Scientist: The site is a long helical surface where greasy side chains lie among charged and polar ones. How does a helical minibinder cover the former without burying the latter unpaired? The target is the flagellar basal-body protein FlbY from Micavibrio aeruginosavorus.

Target sequence: MSTQSKNFEPAITLPADPARAMQEMMETIDSLRAVYVEENEALNAARTRDFMALQPRKLETTRAYHDGISQMIARKNDFLNVHPDLKSLFRQKQEAFTVVAEENMEALDRMRRSVNRLNERIMAAARKSMERDGVNYGAHGKMKGYQSTAPMTLNESA

Starting binder: MEEKKKKFRSAIERLQKILMKFEEALESPDGGSPHYQSVLIKAIDDLIQLQKDVFELARILQDILDGDDDDDDDDDDDKKKKKKKKKKK

A model of the two together, with the target as the first chain:
């Protein structure tokens, strides 16, 4: 009765030949970088629908990237004999991806801070509403004598 | 190695579910509620953590490409070195 078969299959399976495995992994890196470029454009333009529409593709390609890197790590000795030109190109693609991924982290963090700020304003407004209900006297400090009990009392600020 | 793959896949699956819920709420006429904002913050935090995990893997791979047991670079010999030389007795 197992119904989760899709989560246990690797998103990619690299071929046994090491040079072909590196070529397929470089294609995965290029695809992931392209998704990050599109996402960064959407975030910088504040286009939330485009950002959200990219997420399934981002996650699937990220899974392929992770699974491919994990396979290369497990087979690391296979890659010792790969042609140096291919290793150099692989390194260049990884570095190009890292640049775009760093930009993406900054854009996501900026969005997170904006959402947190809005949430804090909502919570502060709720707190202030509770304070007006119950703390008219205490907010003022030095008060003398009671004065109003009408339902429409106004704040008395110094 | 094998246990980290399962954790990473589970994290991806959870993130896909959260983003699906957020997308449905965004298409709804009453999007923008405070609960909705909270789900979005959690999705963004999970995306940021996922990216940190990816950077860690990329760093490990870079060590593999550099030949992680380098004492000093011994040789760039060369060309056709060749046939195995064995001396028989």
């Amino acid at each position: 009765m197992s119904t989760q078969s899709k989560n246990f299959e690797p998103a990619i399976t690299l071929p046994a030949d090491p040079a072909r495995a590196m070529q397929e992994m470089m294609e995965t890196i290029d695809s992931l970088r392209a998704v990050y470029v599109e996402e960064n454009e959407a975030l910088n333009a504040a286009r939330t629908r485009d950002f959200m529409a990219l997420q399934p593709r981002k996650l699937e390609t990220t899974r392929a990237y992770h699974d491919g890197i994990s396979q290369m790590i497990a087979r690391k000795n296979d890659f010792l004999n790969v042609h140096p030109d291919l290793k150099s190109l692989f390194r260049q693609k990884q570095e190009a991806f890292t640049v775009v991924a760093e930009e993406n982290m900054e854009a996501l963090d900026r969005m997170r801070r904006s959402v947190n700020r809005l949430n804090e304003r909502i919570m502060a407004a709720a707190r202030k509403s509770m304070e007006r209900d119950g703390v008219n006297y205490g907010a003022h400090g030095k008060m003398k004598g009671y004065q109003s009990t009408a339902p429409m009392t106004l704040n008395e600020s110094a | 190695m094998e246990e980290k793959k399962k954790k990473f896949r589970s994290a991806i699956e959870r993130l896909q579910k959260i983003l699906m819920k957020f997308e449905e709420a965004l298409e709804s006429p009453d999007g923008g509620s405070p609960h909705y904002q909270s789900v979005l913050i959690k999705a963004i935090d999970d995306l940021i953590q996922l990216q940190k995990d990816v950077f860690e893997l990329a760093r490990i791979l870079q060590d593999i490409l550099d030949g992680d047991d380098d004492d000093d670079d011994d040789d760039d010999d060369d060309k056709k070195k060749k046939k195995k030389k064995k001396k028989k007795k």

Colleague: It starts by laying two helices along that surface. All the structures and binding effects here are computed, and confirming them would take experiments.

Scientist: What happens when binder Ile12 goes to Val and Ile48 to Met?

Colleague: The variant is predicted to be neutral, so the parent sequence stays. In the first helix, Val12 still touches target Leu59. In the second, Met48 keeps target Met105 and Leu108 and also reaches Asp109. Both positions seem to tolerate a modest hydrophobic exchange.

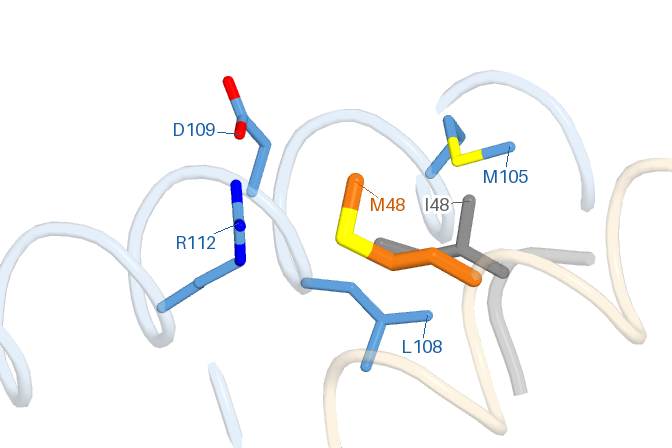
Ile48 to Met near target Met105, Leu108 and Asp109, with the old side chain gray, the new one orange and target residues blue. Only one of the repeated predictions is pictured each time, with dashes for its possible hydrogen bonds; the discussion ignores those that don't recur across predictions.

Scientist: And Leu50 to Lys with Phe55 to Ile?

Colleague: The predicted effect is negative. Leu50 rests against target Thr62, whereas Lys finds no lasting partner. Phe55 spans target Ala101, Glu102 and Met105, but Ile reaches only Ala101. Either loss of coverage could be responsible, and neither mutation is kept.

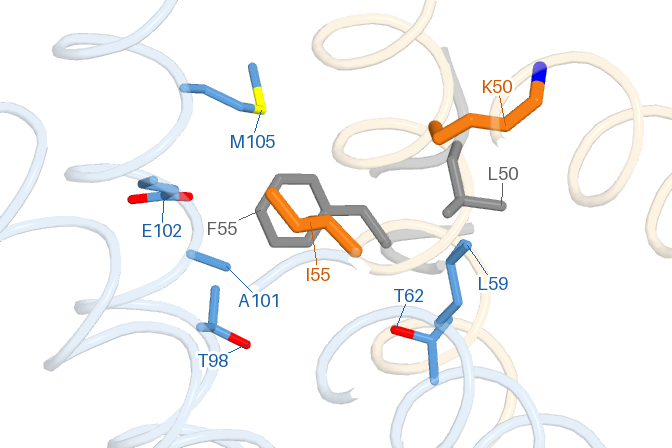
Phe55 to Ile and Leu50 to Lys, with target Thr62, Ala101, Glu102 and Met105.

Scientist: How about Phe8 to Ser and Leu65 to Glu?

Colleague: That is predicted to be strongly deleterious, and no reliable bound arrangement emerges. In the parent sequence, Phe8 lies against target Thr62 and His66, and Leu65 against target Phe90. Removing a ring from one patch while bringing a charge to a nonpolar one plausibly undermines both.

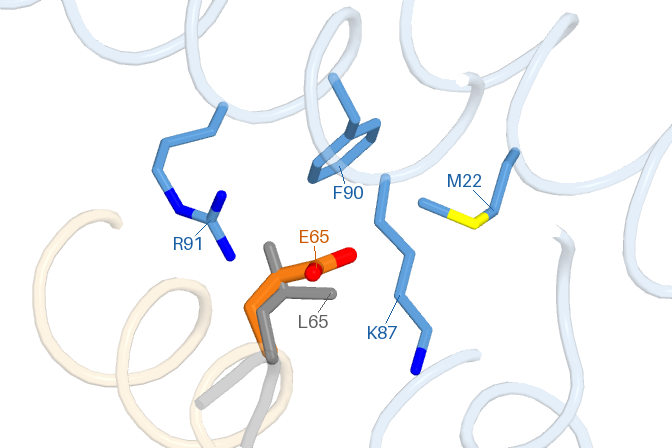
Leu65 to Glu, with target Met22, Lys87, Phe90 and Arg91.

Scientist: What about Phe8 to Gln, alongside Glu23 to Phe?

Colleague: The predicted effect is strongly negative, again without a trustworthy model of the complex. Glu23 only grazes target Met52, so it has little contact to lose. I suspect the missing ring at position 8, since Gln offers less nonpolar surface, though the bulky Phe23 could also interfere.

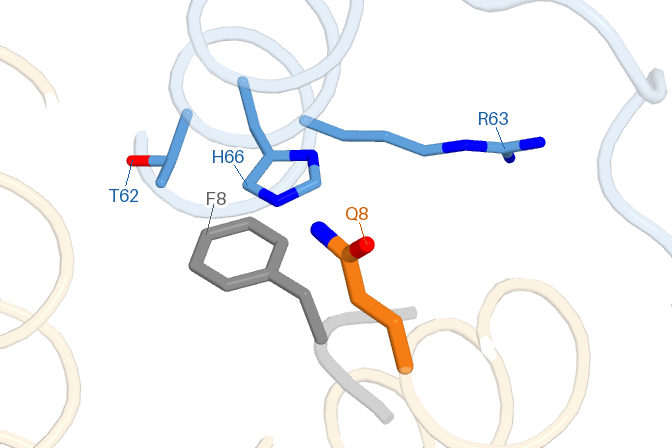
Phe8 to Gln, with target Thr62, Arg63 and His66.

Scientist: Take Ala58 to Gly and Leu65 to Tyr.

Colleague: This pair is predicted to be neutral and is not adopted. Gly58, like Ala, just brushes target Tyr65 and Gln94. The binder's new Tyr65 trades target Phe90 for Met72 and Phe79, so it still has hydrophobic neighbors, which may explain the tolerance.

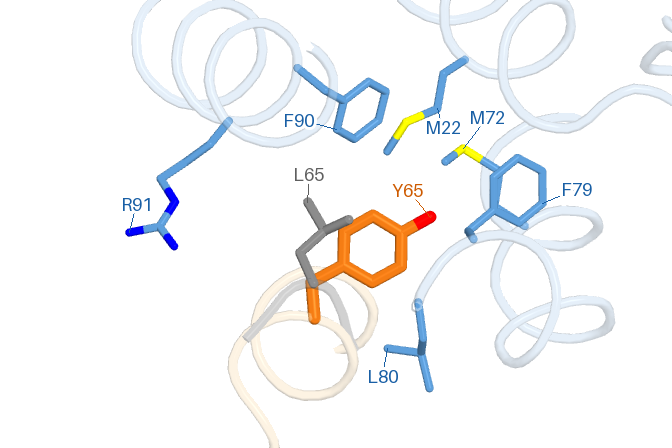
Leu65 to Tyr, with target Met72, Phe79 and Phe90.

Scientist: Suppose Phe8 goes to Leu and Leu15 to Trp.

Colleague: The variant is predicted to be deleterious. Leu8 keeps target His66 but loses Thr62, while Trp15 adds target Gln55 to the existing Leu59 contact. Other contacts appear nearby, yet the design fares worse. Leu may be too small to replace the ring, or Trp too large for its place.

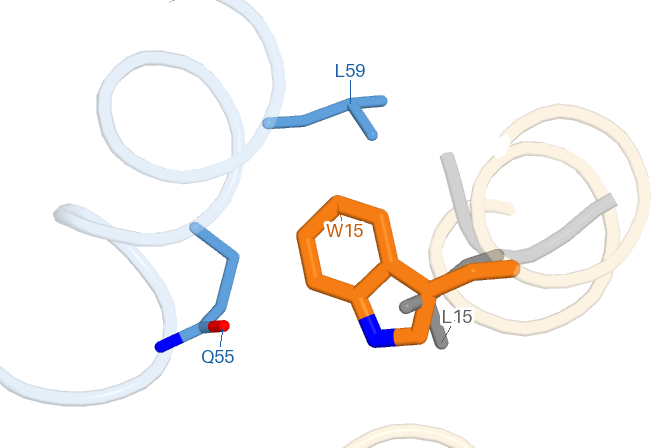
Leu15 to Trp, with target Gln55 and Leu59.

Scientist: What follows from Glu23 to Ser and Ile41 to Phe?

Colleague: A negative predicted effect. Ser23 gives up a marginal contact with target Met52. Phe41 retains target Val115 and Asn116 and adds Arg112. Those contacts don't explain the decline, although an aromatic ring may fit here less comfortably than a branched side chain.

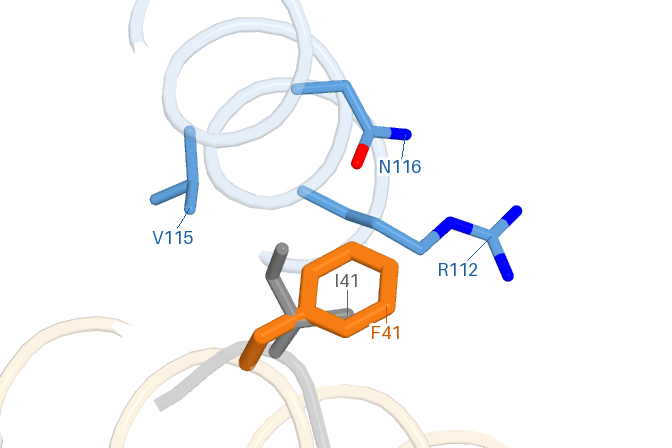
Ile41 to Phe, with target Arg112, Val115 and Asn116.

Scientist: And Ile41 to Val, paired with Gln51 to Trp?

Colleague: The predicted effect is neutral, leaving the parent sequence in place. Val41 holds target Val115 and exchanges Asn116 for Arg112. Trp51 sacrifices the hydrogen bond from Gln to target Tyr36, but sits against Phe97 and Met105. Nonpolar contact may be compensating for the lost polar bond.

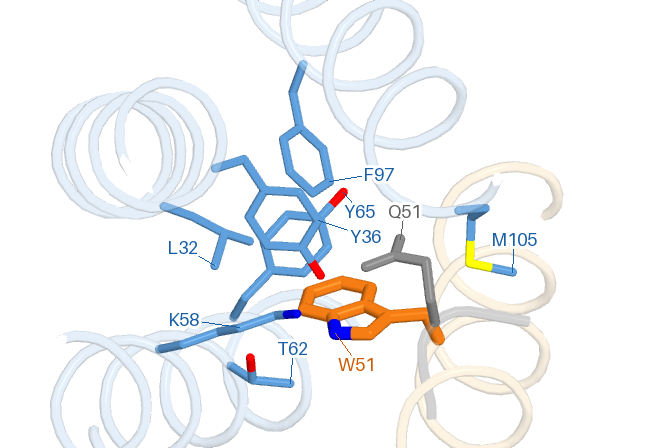
Gln51 to Trp, with target Tyr36, Phe97 and Met105.

Scientist: How do Leu19 to Ile and Gln51 to Asn fare?

Colleague: They are predicted to be beneficial, and both enter the parent sequence. Ile19 keeps target Gln55 and shifts from Met52 to Pro56 and Leu59. Asn51 preserves the hydrogen bond to target Tyr36 and adds one to Asn104. The shorter amide may sit better between those polar partners, but the gain belongs to the pair of mutations.

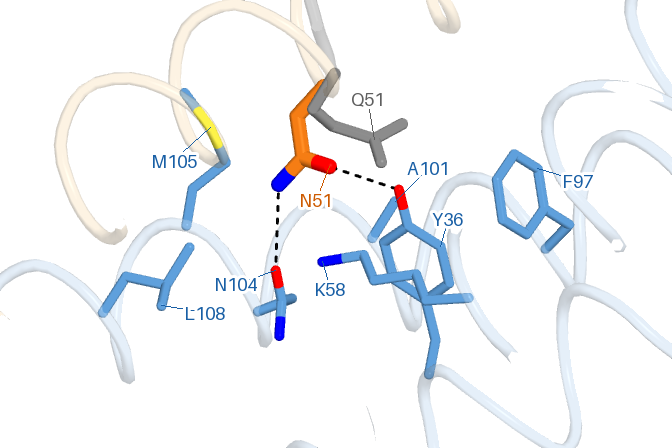
Gln51 to Asn, with target Tyr36, Asn104 and Met105.

Scientist: What if the binder's own Tyr36 becomes His, and Phe55 becomes Pro?

Colleague: The predicted effect is strongly negative, with no dependable binding pose. In the parent sequence, binder Tyr36 touches target Met52, and Phe55 covers target Thr98, Ala101, Glu102 and Met105. Proline lacks the backbone hydrogen that a helix needs, so it may distort the second helix besides removing the ring. The smaller His could contribute too.

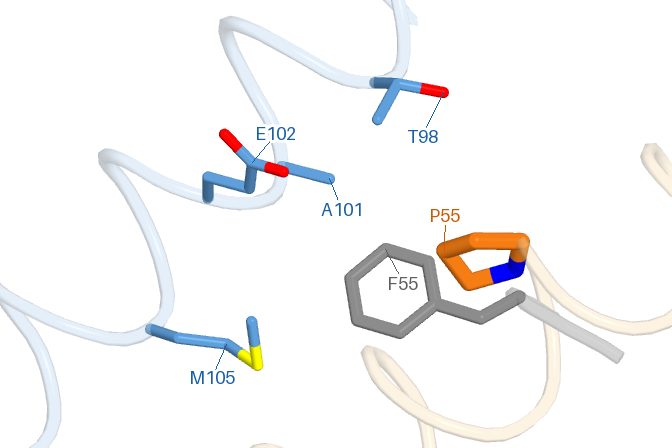
Phe55 to Pro, with target Thr98, Ala101, Glu102 and Met105.

Scientist: Consider Ile48 to Trp with Leu65 to Gln.

Colleague: That combination is predicted to be strongly deleterious. Trp48 hydrogen-bonds to the backbone of target Met105 but loses Leu108. Gln65 bonds to the backbone of target Lys87 and keeps Met22 and Phe90, but loses Phe79. The new hydrogen bonds apparently cannot repay the poorer hydrophobic fit.

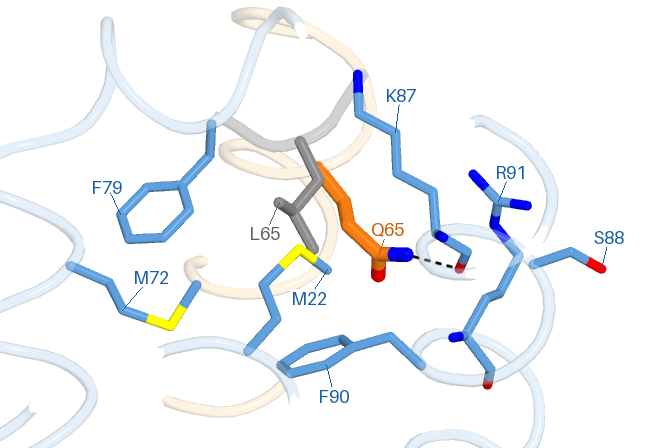
Leu65 to Gln, with target Met22, Phe79, Lys87 and Phe90.

Scientist: What do Phe22 to Tyr and Val54 to Leu do?

Colleague: Their predicted effect is positive, so both are carried forward. Tyr22 keeps target Met52 while letting go of Phe51 and Gln55. Leu54 stays against target Tyr65 and swaps Phe97 for Thr62. The longer Leu may fill that space better and suits a helix more than Val does, but the contacts alone don't show which mutation helps.

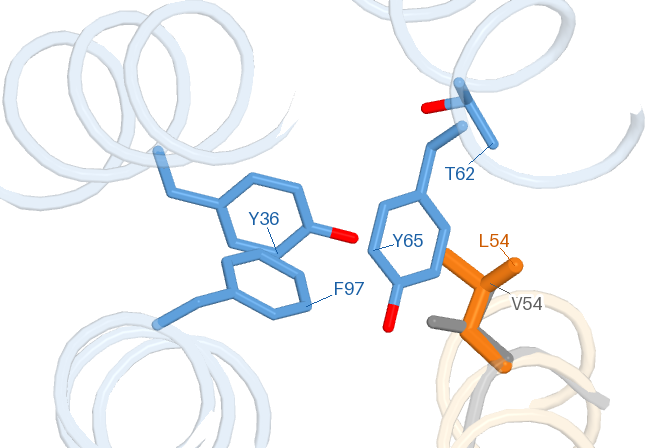
Val54 to Leu, with target Thr62, Tyr65 and Phe97.

Scientist: And Phe8 to Trp with Asp45 to Pro?

Colleague: This variant is predicted to be deleterious. Trp8 keeps target Thr62 and His66, hydrogen-bonding to the latter, but loses Arg63. Pro45 abolishes the salt bridge to target Arg112, and binder Ala43 and Ile44 lose contacts as well. That suggests a disturbed helix, so Trp cannot be judged separately.

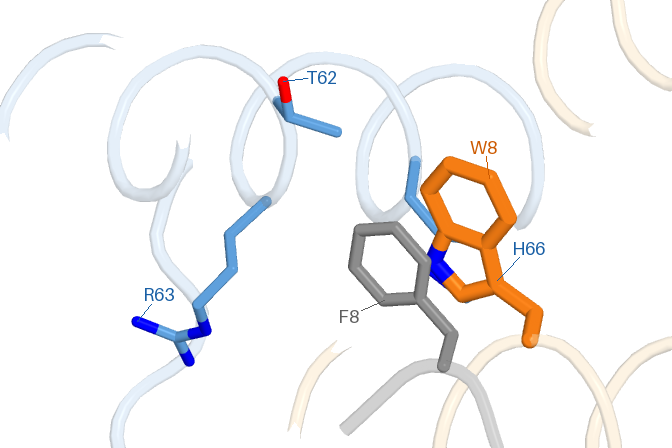
Phe8 to Trp, with target Thr62, Arg63 and His66.

Scientist: What about the charge changes Gln16 to Glu and Asp70 to Lys?

Colleague: They are predicted to be neutral and are left out. Gln16 only skims target Leu59, and Glu skims Leu59 and Arg63 without forming a salt bridge. Position 70 lies in a loop, with no persistent target contact either way. These charges are probably too peripheral to matter.

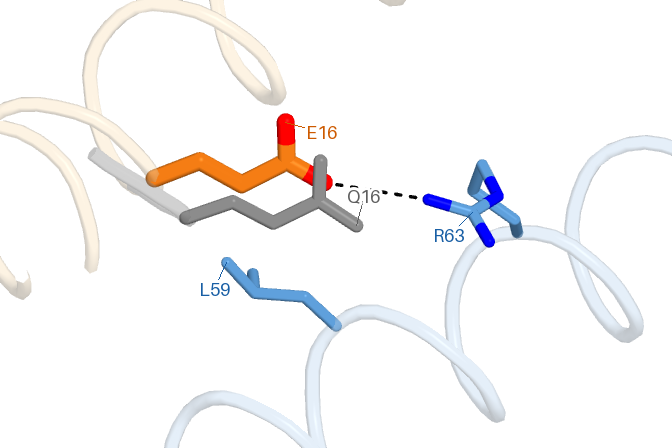
Gln16 to Glu, with target Leu59 and Arg63.

Scientist: How does Gln37 to Arg do with Ala58 to Gly?

Colleague: The predicted effect is neutral, so the parent sequence stands. Gln37 touches target Val115, while the longer Arg also reaches Leu118 and hydrogen-bonds to Asn119. Gly58 remains at the fringe of target Tyr65 and Gln94. Glycine's flexibility within a helix might offset a gain from Arg, or both effects may simply be small.

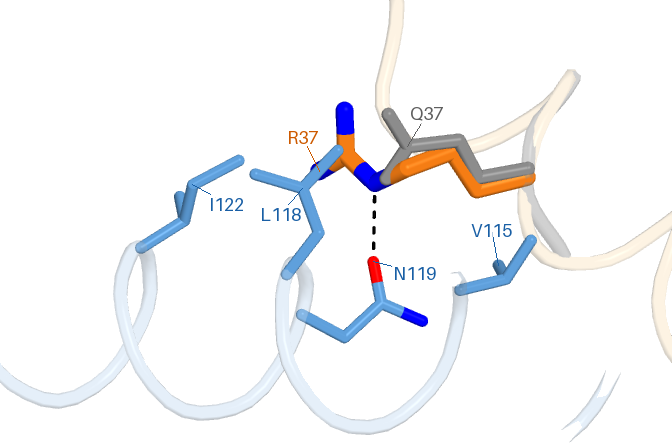
Gln37 to Arg, with target Val115, Leu118 and Asn119.

Scientist: And Leu26 to Lys together with Phe55 to Tyr?

Colleague: These are predicted to be neutral, and neither is retained. Lys26 nearly loses the contact that Leu makes with target Arg49, perhaps through charge repulsion. Tyr55 leaves target Ala101, Glu102 and Met105 for Thr98. The lost contacts carry no clear penalty, so keeping a ring at 55 may matter more than its exact partners.

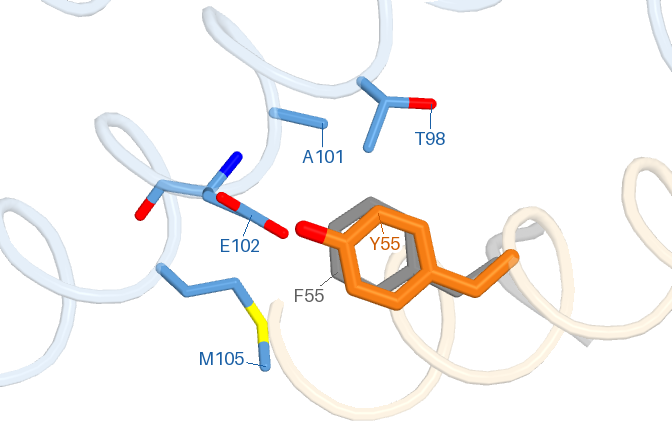
Phe55 to Tyr, with target Thr98, Ala101, Glu102 and Met105.

Scientist: What happens when Gln37 to Arg comes with Val39 to Ile?

Colleague: The variant is predicted to be beneficial and becomes the parent sequence. Arg37 again extends past target Val115 to Leu118 and hydrogen-bonds to Asn119. Neither Val nor Ile at 39 makes lasting contact with the target, so any contribution is probably indirect, through the binder's own fold. Since Arg37 with Gly58 is neutral, the accompanying mutation evidently matters, and Arg alone cannot take the credit.

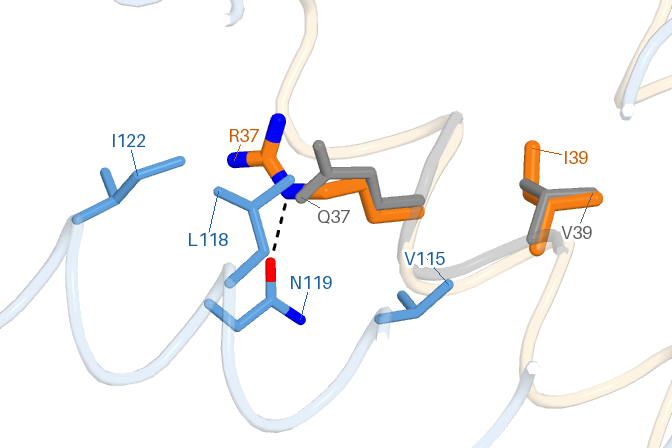
Gln37 to Arg and Val39 to Ile, with target Val115, Leu118 and Asn119.

Scientist: Which design comes out best overall?

Colleague: That one, combining Ile19, Tyr22, Arg37, Ile39, Asn51 and Leu54. It is predicted to be far better than the start, with a confidently modelled interface.

Final binder: MEEKKKKFRSAIERLQKIIMKYEEALESPDGGSPHYRSILIKAIDDLIQLNKDLFELARILQDILDGDDDDDDDDDDDKKKKKKKKKKK

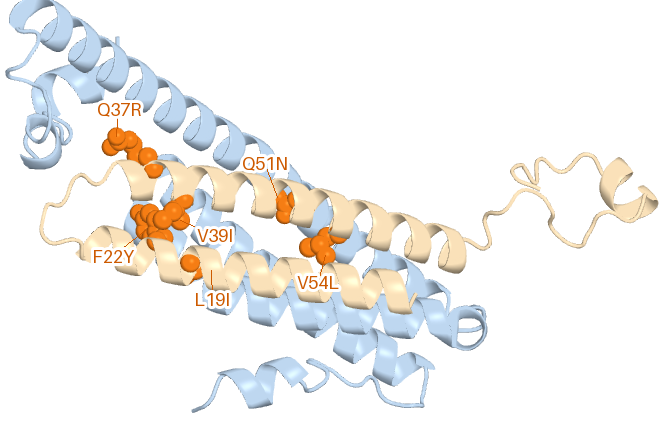
The whole final complex, with the target pale blue, the binder pale orange and side chains that differ from the start as orange spheres.

Scientist: So what does this target want from a binder?

Colleague: The predictions favor a long hydrophobic face, carried mostly by the second helix. Binder Leu40, Ile44, Leu47 and Ile48 cover the region around target Phe51, Met105 and Leu108. Leu50 and Leu54 meet target Thr62, while Leu57, Leu61 and Leu65 line the patch around target Ile69, Ile73 and Phe90. On the first helix, they favor Phe8 against target Thr62 and His66, and Ile19 by target Gln55 and Pro56. Position 55 appears to suit an aromatic ring, and position 65 either Leu or Tyr.

The favored polar residues have specific partners: binder Asn51 with target Tyr36 and Asn104, Asp45 with target Arg112, and Arg37 with target Asn119. The predictions argue against small or polar residues at 8, Glu or Gln at 65, Lys at 50 and proline within the second helix. They also suggest caution with large rings at 15, 41 and 48. Because the mutations come in pairs, each of these preferences remains an inference.